# A nanobody interface on the protein component of bacterial ribonuclease P

The binder, a nanobody, covers a stretch of β-sheet and the neighbouring helices and loops on the protein component of bacterial ribonuclease P. This surface mixes aromatic and aliphatic side chains with positively charged lysine and arginine.

Target sequence: MTVVSNRLSQQMRLRKSFEFKEVKERGMRFRDNALWVQGYVDESIDHSKVGIIATKRLGGAVQRNLAKRRIRELFRQSQYLIKPGSHIVVLPRTDSLSLPFGELQKRFLKLIGKTFIKR

Starting binder sequence: QVQLVESGGGLVQPGGSLRLSCAASGFTFSSYYMNWVRQPPGKGLEWVSDINPYNGQTTYADSVEGRFTIIRDNDKKMVYLQMTSLKTEDTAVYYCARGNDNIPDFGDPELLEYEGQGTQVTVSS

A model of the two together, with the target as the first chain:
């Protein structure tokens, strides 16, 4: 039996507090009713990273973990569209929990499209 | 030690204008996101606007974009909310809130810091 992992790789995750602080300081904010996003592009970095803030307004641990998994999957599926060196923090809103994945993806791509999508 | 004092609320007719003020002290004002958050009657807190201390970006809730303007004055340690084209649904207590030091708060009311009692804005004909 082969175990298949769809984990976002470690190098694609924002993990340390200073990384989140950089996004807070350098990042532009973009929002809709399902997703709030803040991020910046650093052309000196080869790959993009995502961080996720899932607050208690989403519900218990099950809801928060679901939200995190869905956002990681969005980033994993979109990674080849996103400019290298994009550091992005996503705060999923309660409304995101009820959206089909395809709709969540459309909203994500729309929010990041002006700043973070390759041309 | 941190103080945030809101003022400038009042009764105004639909279509009118008001300017809210927030006087800040007790911290390095120029280094913090500043936010306006409101609580309509019988409802929870609703984020209204913020201003980034690093790059100057302002952002607004969809319901107020184009009508409200957040303004920061680092010399006076003041943040303002210039409101125009006011609607009855803008009726609320308005709070000034300081951003989180360590993580992006995105204006999430759960993550912001509040110190004042707010200022009442009532839009009524």
């Amino acid at each position: 039996m082969t175990v298949v992992s769809n984990r976002l790789s470690q190098q694609m995750r924002l993990r340390k507090s200073f990384e989140f602080k950089e996004v807070k300081e350098r990042g532009m904010r973009f929002r809709d009713n399902a997703l709030w996003v803040q991020g910046y592009v650093d052309e000196s970095i080869d790959h993009s990273k995502v961080g996720i803030i899932a607050t208690k307004r989403l519900g218990g641990a099950v809801q928060r973990n679901l939200a995190k998994r869905r956002i990681r999957e969005l980033f994993r599926q979109s990674q080849y569209l996103i400019k290298p060196g994009s550091h992005i923090v996503v705060l999923p809103r309660t409304d995101s929990l009820s959206l089909p994945f395809g709709e969540l993806q459309k909203r994500f791509l729309k929010l990041i499209g002006k700043t973070f999508i390759k041309r | 030690q941190v103080q945030l004092v809101e003022s400038g609320g009042g009764l105004v007719q639909p279509g009118g204008s008001l300017r809210l003020s927030c006087a800040a002290s007790g911290f390095t004002f120029s280094s913090y996101y500043m936010n306006w958050v409101r609580q309509p009657p019988g409802k929870g807190l609703e984020w209204v606007s913020d201003i980034n201390p690093y790059n100057g970006q302002t952002t607004y809730a969809d319901s107020v974009e184009g009508r409200f303007t957040i303004i920061r004055d680092n010399d006076k340690k003041m943040v303002y909310l210039q409101m125009t084209s006011l609607k009855t649904e803008d009726t609320a207590v308005y709070y000034c809130a300081r951003g989180n030091d360590n993580i992006p708060d995105f204006g999430d009311p759960e993550l912001l810091e509040y110190e004042g009692q707010g200022t009442q804005v009532t839009v009524s004909s």

All structures and outcomes described here are computed predictions, plausible but untested by experiment. Each mutant is made from the running best, initially the starting design, and compared with it. Residues are numbered sequentially along each chain, not by an antibody scheme.

## The CDR3 loop against the sheet

The first mutant, G107W, replaces a glycine in the binder's CDR3 loop that only grazes target Arg29, Arg31 and Trp36. It is worth a look because it is predicted to impair binding severely. No reliable bound structure emerges, possibly because the loop needs glycine's small size or backbone freedom.

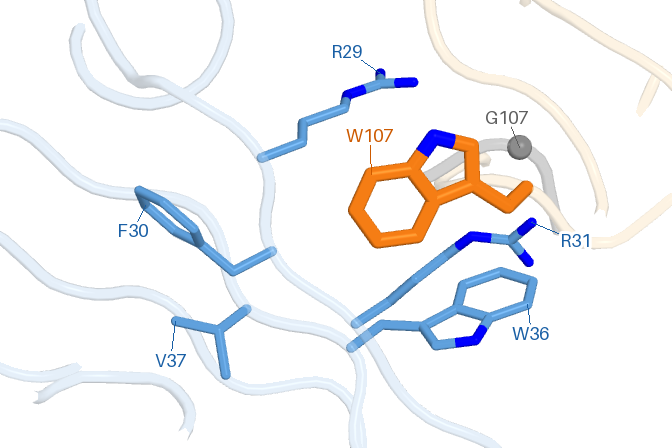
G107W is shown with the old residue in gray, the new side chain in orange and target residues, including Arg29, Arg31 and Trp36, in blue. The close-ups each come from a single predicted structure, whose polar contacts are dashed; a bond that most other predictions lack is treated as absent in the text.

F106I alters binder Phe106, which lies against target Trp36, Val37, Gln38, Val89 and Leu91 and hydrogen-bonds through its backbone to target Arg31. Predicted binding after this edit is far worse than that of the running best. The binder's placement becomes uncertain; isoleucine's branch next to the backbone may fit this hydrophobic patch poorly.

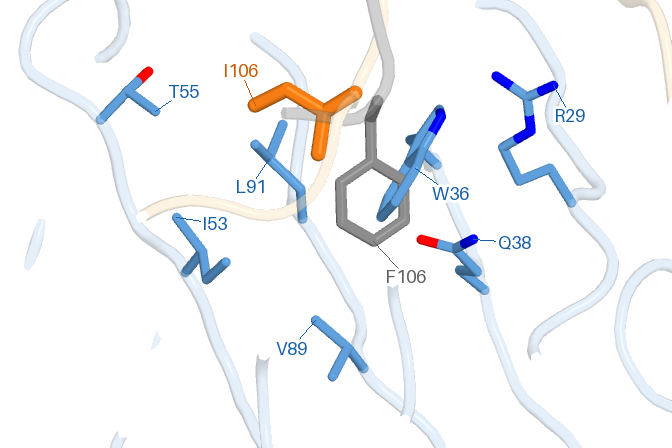
F106I is shown with target Trp36, Gln38, Val89 and Leu91.

## Around target Lys24 to Arg31

Y33R replaces binder Tyr33, which rests on target Lys24 and Arg29 and hydrogen-bonds to target Arg29 and Gln38. The mutant is expected to bind less strongly than the running best. Its contacts cannot be assigned reliably, but a positive charge would plausibly be repelled by the target's lysine and arginine.

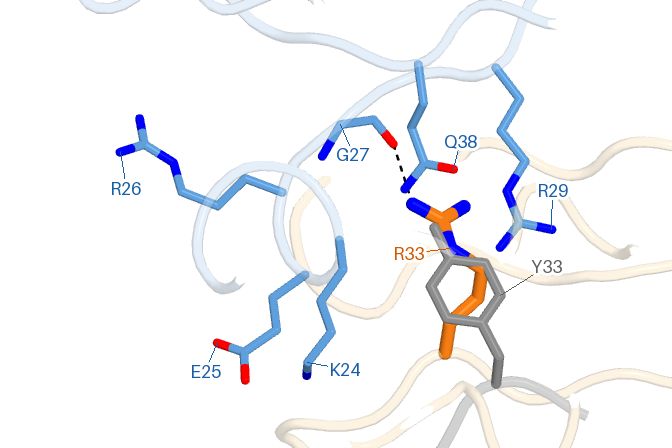
Y33R is shown beside target Lys24, Arg29 and Gln38.

N55I removes a binder asparagine that hydrogen-bonds to the backbone of target Gly27. The edit is of interest because it leaves predicted binding about the same. Isoleucine instead leans on target Met28, so a nonpolar contact may compensate for the lost polar one. The edit is not carried forward.

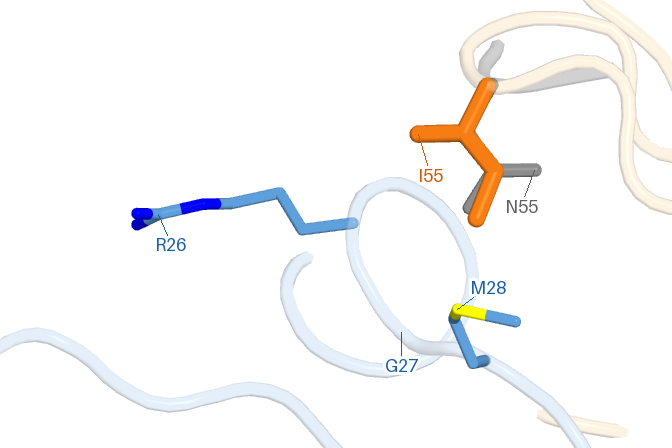
N55I is shown with target Arg26, Gly27 and Met28.

N100W changes binder Asn100, whose backbone hydrogen-bonds to target Lys24. Computed binding after the edit is worse than that of the running best. The model settles on no dependable pose. Since the original bond uses the backbone, the bulky ring may act indirectly by disturbing the loop.

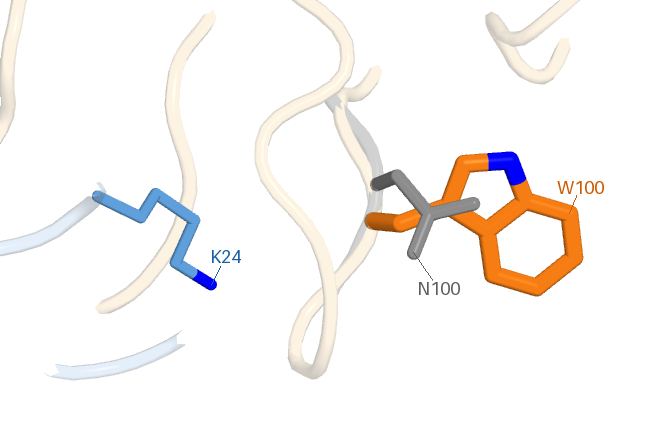
N100W is shown next to target Lys24.

G107D returns to binder Gly107 and its faint contact with target Arg29, Arg31 and Trp36. This mutant is predicted to bind far less strongly than the running best, and its position on the target is unresolved. Aspartate fails like tryptophan despite the nearby arginines, which suggests a need for glycine itself.

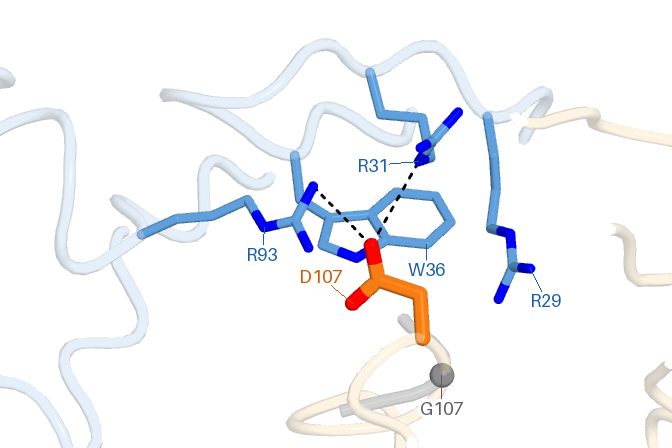
G107D is shown among target Arg29, Arg31, Trp36 and Arg93.

Y54W enlarges binder Tyr54, which sits against target Glu25. It merits attention because predicted binding hardly moves. Tryptophan keeps that contact, so either ring appears to serve. Elsewhere, binder Pro104 reaches target Val23 and binder Glu110 forms a salt bridge with target Arg57, without evident benefit. Tyrosine is retained.

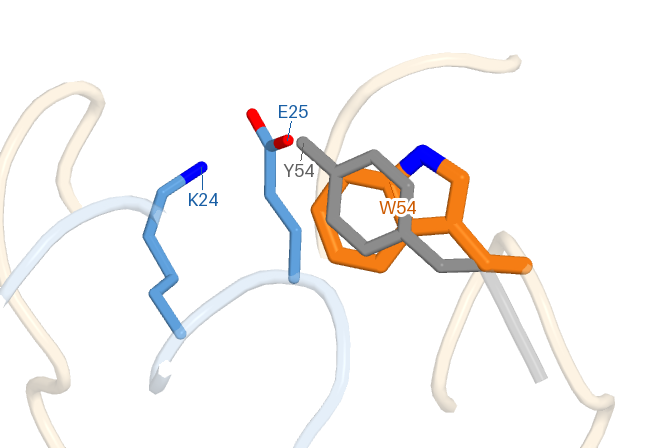
Y54W is shown with target Lys24 and Glu25.

P104Q replaces binder Pro104, which contacts target Phe20, Lys24 and Val89. Predicted binding after this edit is better than that of the running best, and the mutant takes its place. Of these contacts, glutamine keeps only target Phe20, while binder Tyr33 loses its hydrogen bond to target Arg29. The contacts do not explain the gain, although removing proline's backbone constraint might help.

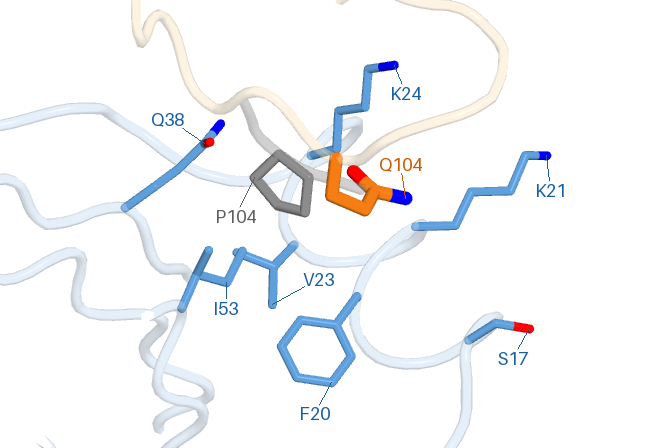
P104Q is shown with target Phe20, Lys24, Gln38 and Ile53.

Q57N, made on the P104Q background, shortens binder Gln57, which lies along target Met28 and Arg29 and hydrogen-bonds to the latter's backbone. The mutant is expected to bind less strongly than the running best. Asparagine makes no persistent target contact, although binder Asn52 gains a hydrogen bond to the backbone of target Glu25. Shorter by one methylene group, the side chain probably cannot reach its former partners.

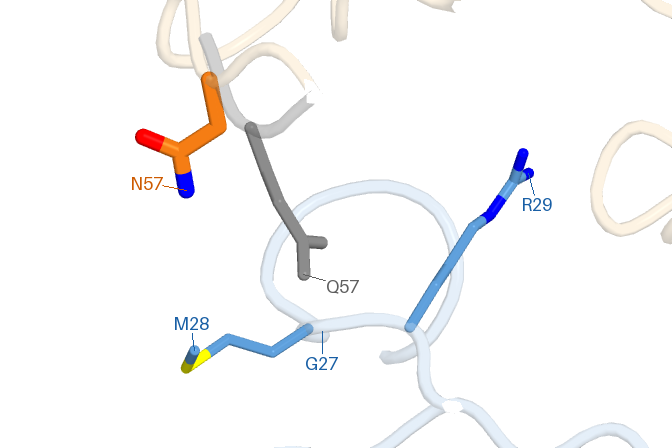
Q57N is shown beside target Gly27, Met28 and Arg29.

## The hydrophobic patch and its basic rim

F106L edits binder Phe106, which in the running best touches target Val23, Gln38, Ile53, Val89 and Leu91 and keeps its backbone bond to target Arg31. The edit is worth a look because it is predicted to improve binding greatly, and it joins P104Q in the running best.

Leucine preserves the backbone bond and nestles against target Trp36, Val37, Gln38, Val89 and Leu91. Its neighbours also gain contacts. Binder Gln104 hydrogen-bonds to target Arg29, and target Lys24 forms a hydrogen bond with the backbone of binder Ile103 and a salt bridge with binder Asp105. Smaller than phenylalanine and branched farther from the backbone than isoleucine, leucine may let the whole loop seat better.

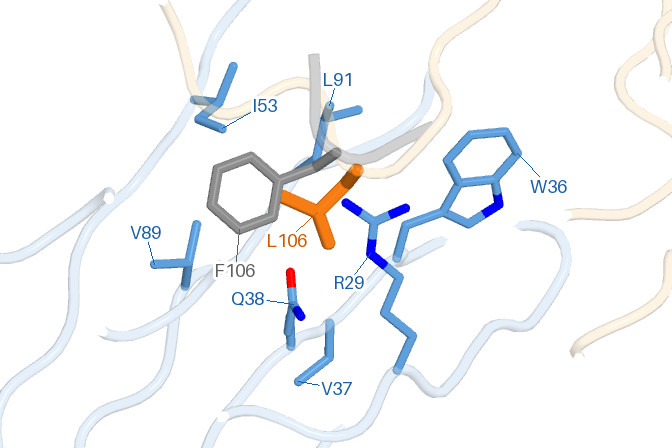
F106L is shown with target Trp36, Val37, Gln38, Val89 and Leu91.

D108L replaces binder Asp108, which forms salt bridges with target Arg57 and Arg93 and touches target Leu91. Modelled binding after the edit is far worse than that of the running best. Leucine contacts target Trp36, Thr55 and Leu91, and binder Asn52 gains a hydrogen bond to the backbone of target Gly27, but binder Leu106 loses target Val89. The added nonpolar contact apparently cannot make up for the lost charge pairing.

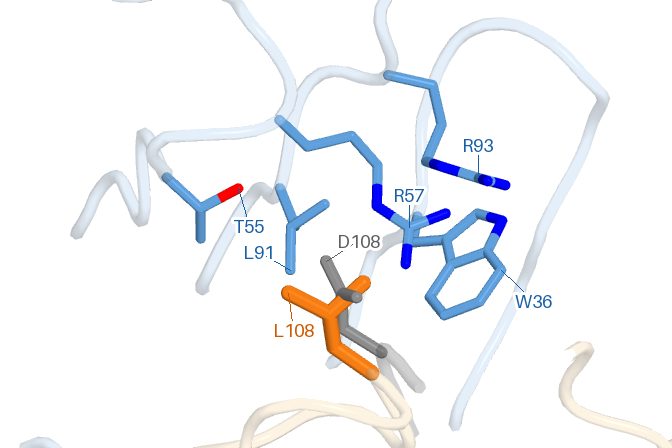
D108L is shown among target Trp36, Thr55, Arg57, Leu91 and Arg93.

D108T puts a small, neutral, polar side chain in place of the same arginine-bound aspartate. The mutant is predicted to bind far less strongly than the running best, and no trustworthy complex results. Together, the leucine and threonine mutants suggest that this position needs its negative charge.

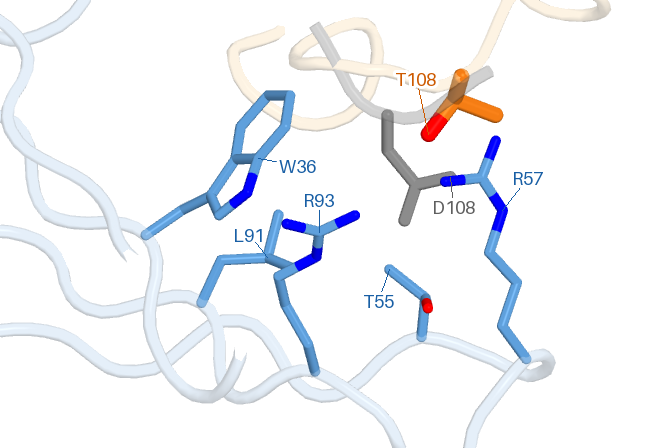
D108T is shown with target Arg57, Leu91 and Arg93.

P109H changes binder Pro109, which just brushes target Trp36. It deserves notice because it sharply weakens predicted binding. The binder can no longer be placed with confidence. So slight a contact does not explain the loss; proline may instead hold the acidic residues on either side in position.

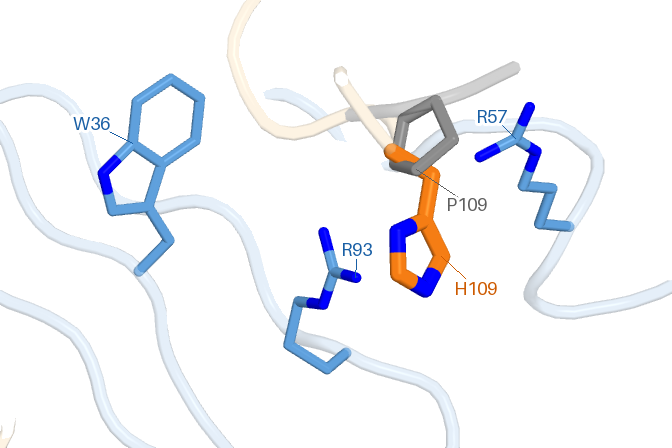
P109H is shown near target Trp36, Arg57 and Arg93.

E110L replaces binder Glu110, which lies against target Arg57 and forms a salt bridge with it. Computed binding after the edit is far worse than that of the running best. The new contacts are uncertain, but the missing charge is a likely cause.

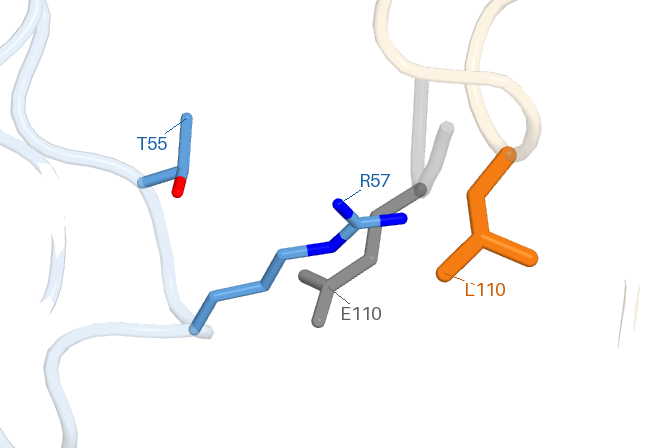
E110L is shown with target Thr55 and Arg57.

## The helices flanking the sheet

Y33W enlarges binder Tyr33, which now rests on target Lys24 and Arg29 and hydrogen-bonds to target Gln38 and the backbone of target Lys24. The mutant is expected to bind far less strongly than the running best. Tryptophan keeps the backbone bond and the contact with target Arg29, but loses the rest. Binder Gln104 also loses its bond to target Arg29, and binder Leu106 its contact with target Val89. The larger ring, lacking tyrosine's hydroxyl, may displace CDR3.

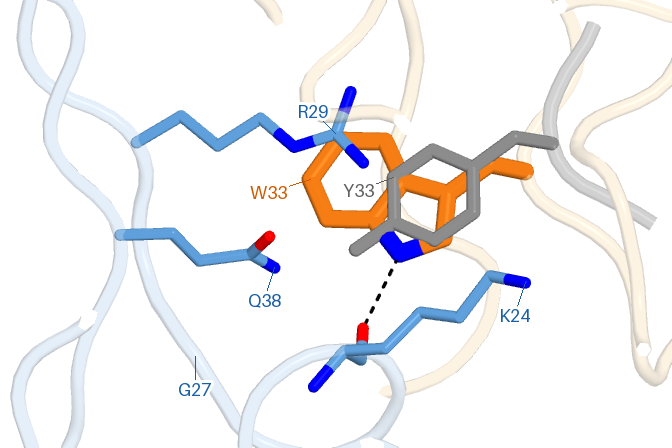
Y33W is shown beside target Lys24, Arg29 and Gln38.

E110F substitutes an aromatic ring for the binder glutamate paired with target Arg57. The edit is of interest because it is predicted to impair binding greatly. Phenylalanine still touches that arginine but cannot form a salt bridge. Binder Asn52 gains a hydrogen bond to the backbone of target Gly27, whereas binder Ile103 loses its bond to target Lys24, and binder Gln104 those to target Arg29 and Gln38. As with leucine, a nonpolar side chain seems unable to replace the charge.

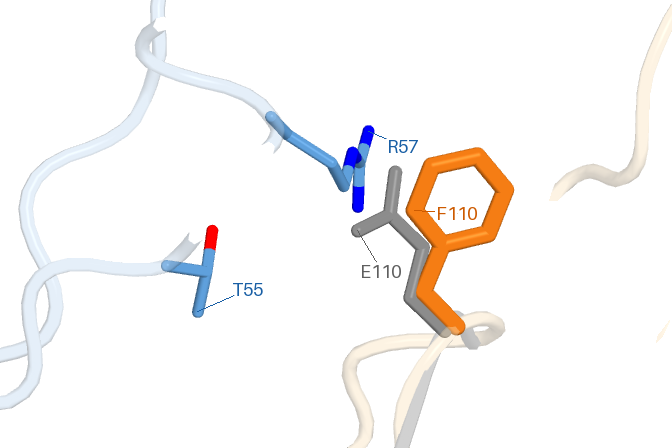
E110F is shown next to target Thr55 and Arg57.

Q104W replaces binder Gln104, which now contacts target Phe20, Lys24 and Ile53 and hydrogen-bonds to target Arg29 and Gln38. Predicted binding after the edit is far worse than that of the running best. Tryptophan reaches further, adding target Val23 and Val89, and retains the bond to target Gln38 but not that to target Arg29. Binder Leu106 meanwhile loses target Val37 and Val89, suggesting that the two side chains compete for the same surface.

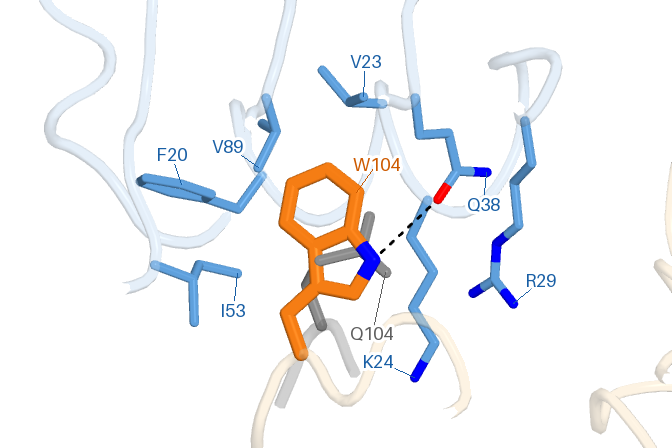
Q104W is shown among target Phe20, Val23, Arg29, Gln38 and Val89.

## The interface as a whole

The best design overall carries P104Q and F106L. Its interface is modelled with confidence, and its predicted binding is far better than that of the starting design.

Final binder sequence: QVQLVESGGGLVQPGGSLRLSCAASGFTFSSYYMNWVRQPPGKGLEWVSDINPYNGQTTYADSVEGRFTIIRDNDKKMVYLQMTSLKTEDTAVYYCARGNDNIQDLGDPELLEYEGQGTQVTVSS

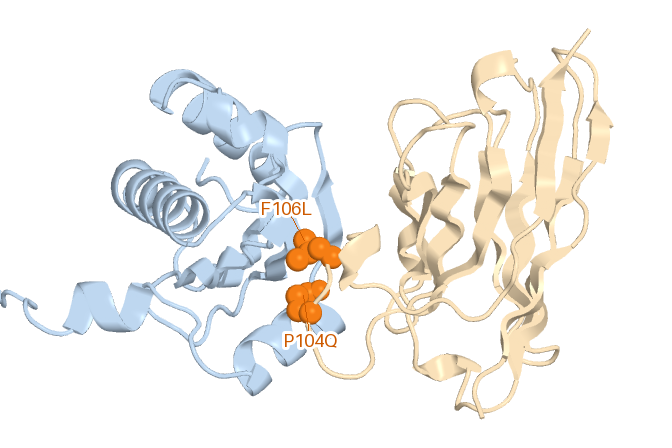
The final complex is shown with the target in pale blue, the binder in pale orange and the side chains changed by P104Q and F106L as orange spheres.

The predictions favor a binder that covers the target's hydrophobic sheet with a moderately sized side chain and meets the surrounding positive charges with acidic residues. At binder position 106, leucine is preferred to phenylalanine, while isoleucine is disfavored. Binder position 104 favors glutamine, and position 33 tyrosine, both hydrogen-bonding to target Gln38. Binder Asp108 and Glu110 should stay acidic opposite target Arg57 and Arg93. Binder Asp50 and Asp105 also form salt bridges, though no mutant tests them.

The predictions also favor keeping binder Gly107 and Pro109, probably for loop shape, and binder Gln57 for its reach, whereas binder positions 54 and 55 tolerate the replacements tried. They argue against neutralizing the acids at binder positions 108 and 110, placing a positive charge at position 33, or introducing tryptophan at positions 33, 100, 104 or 107.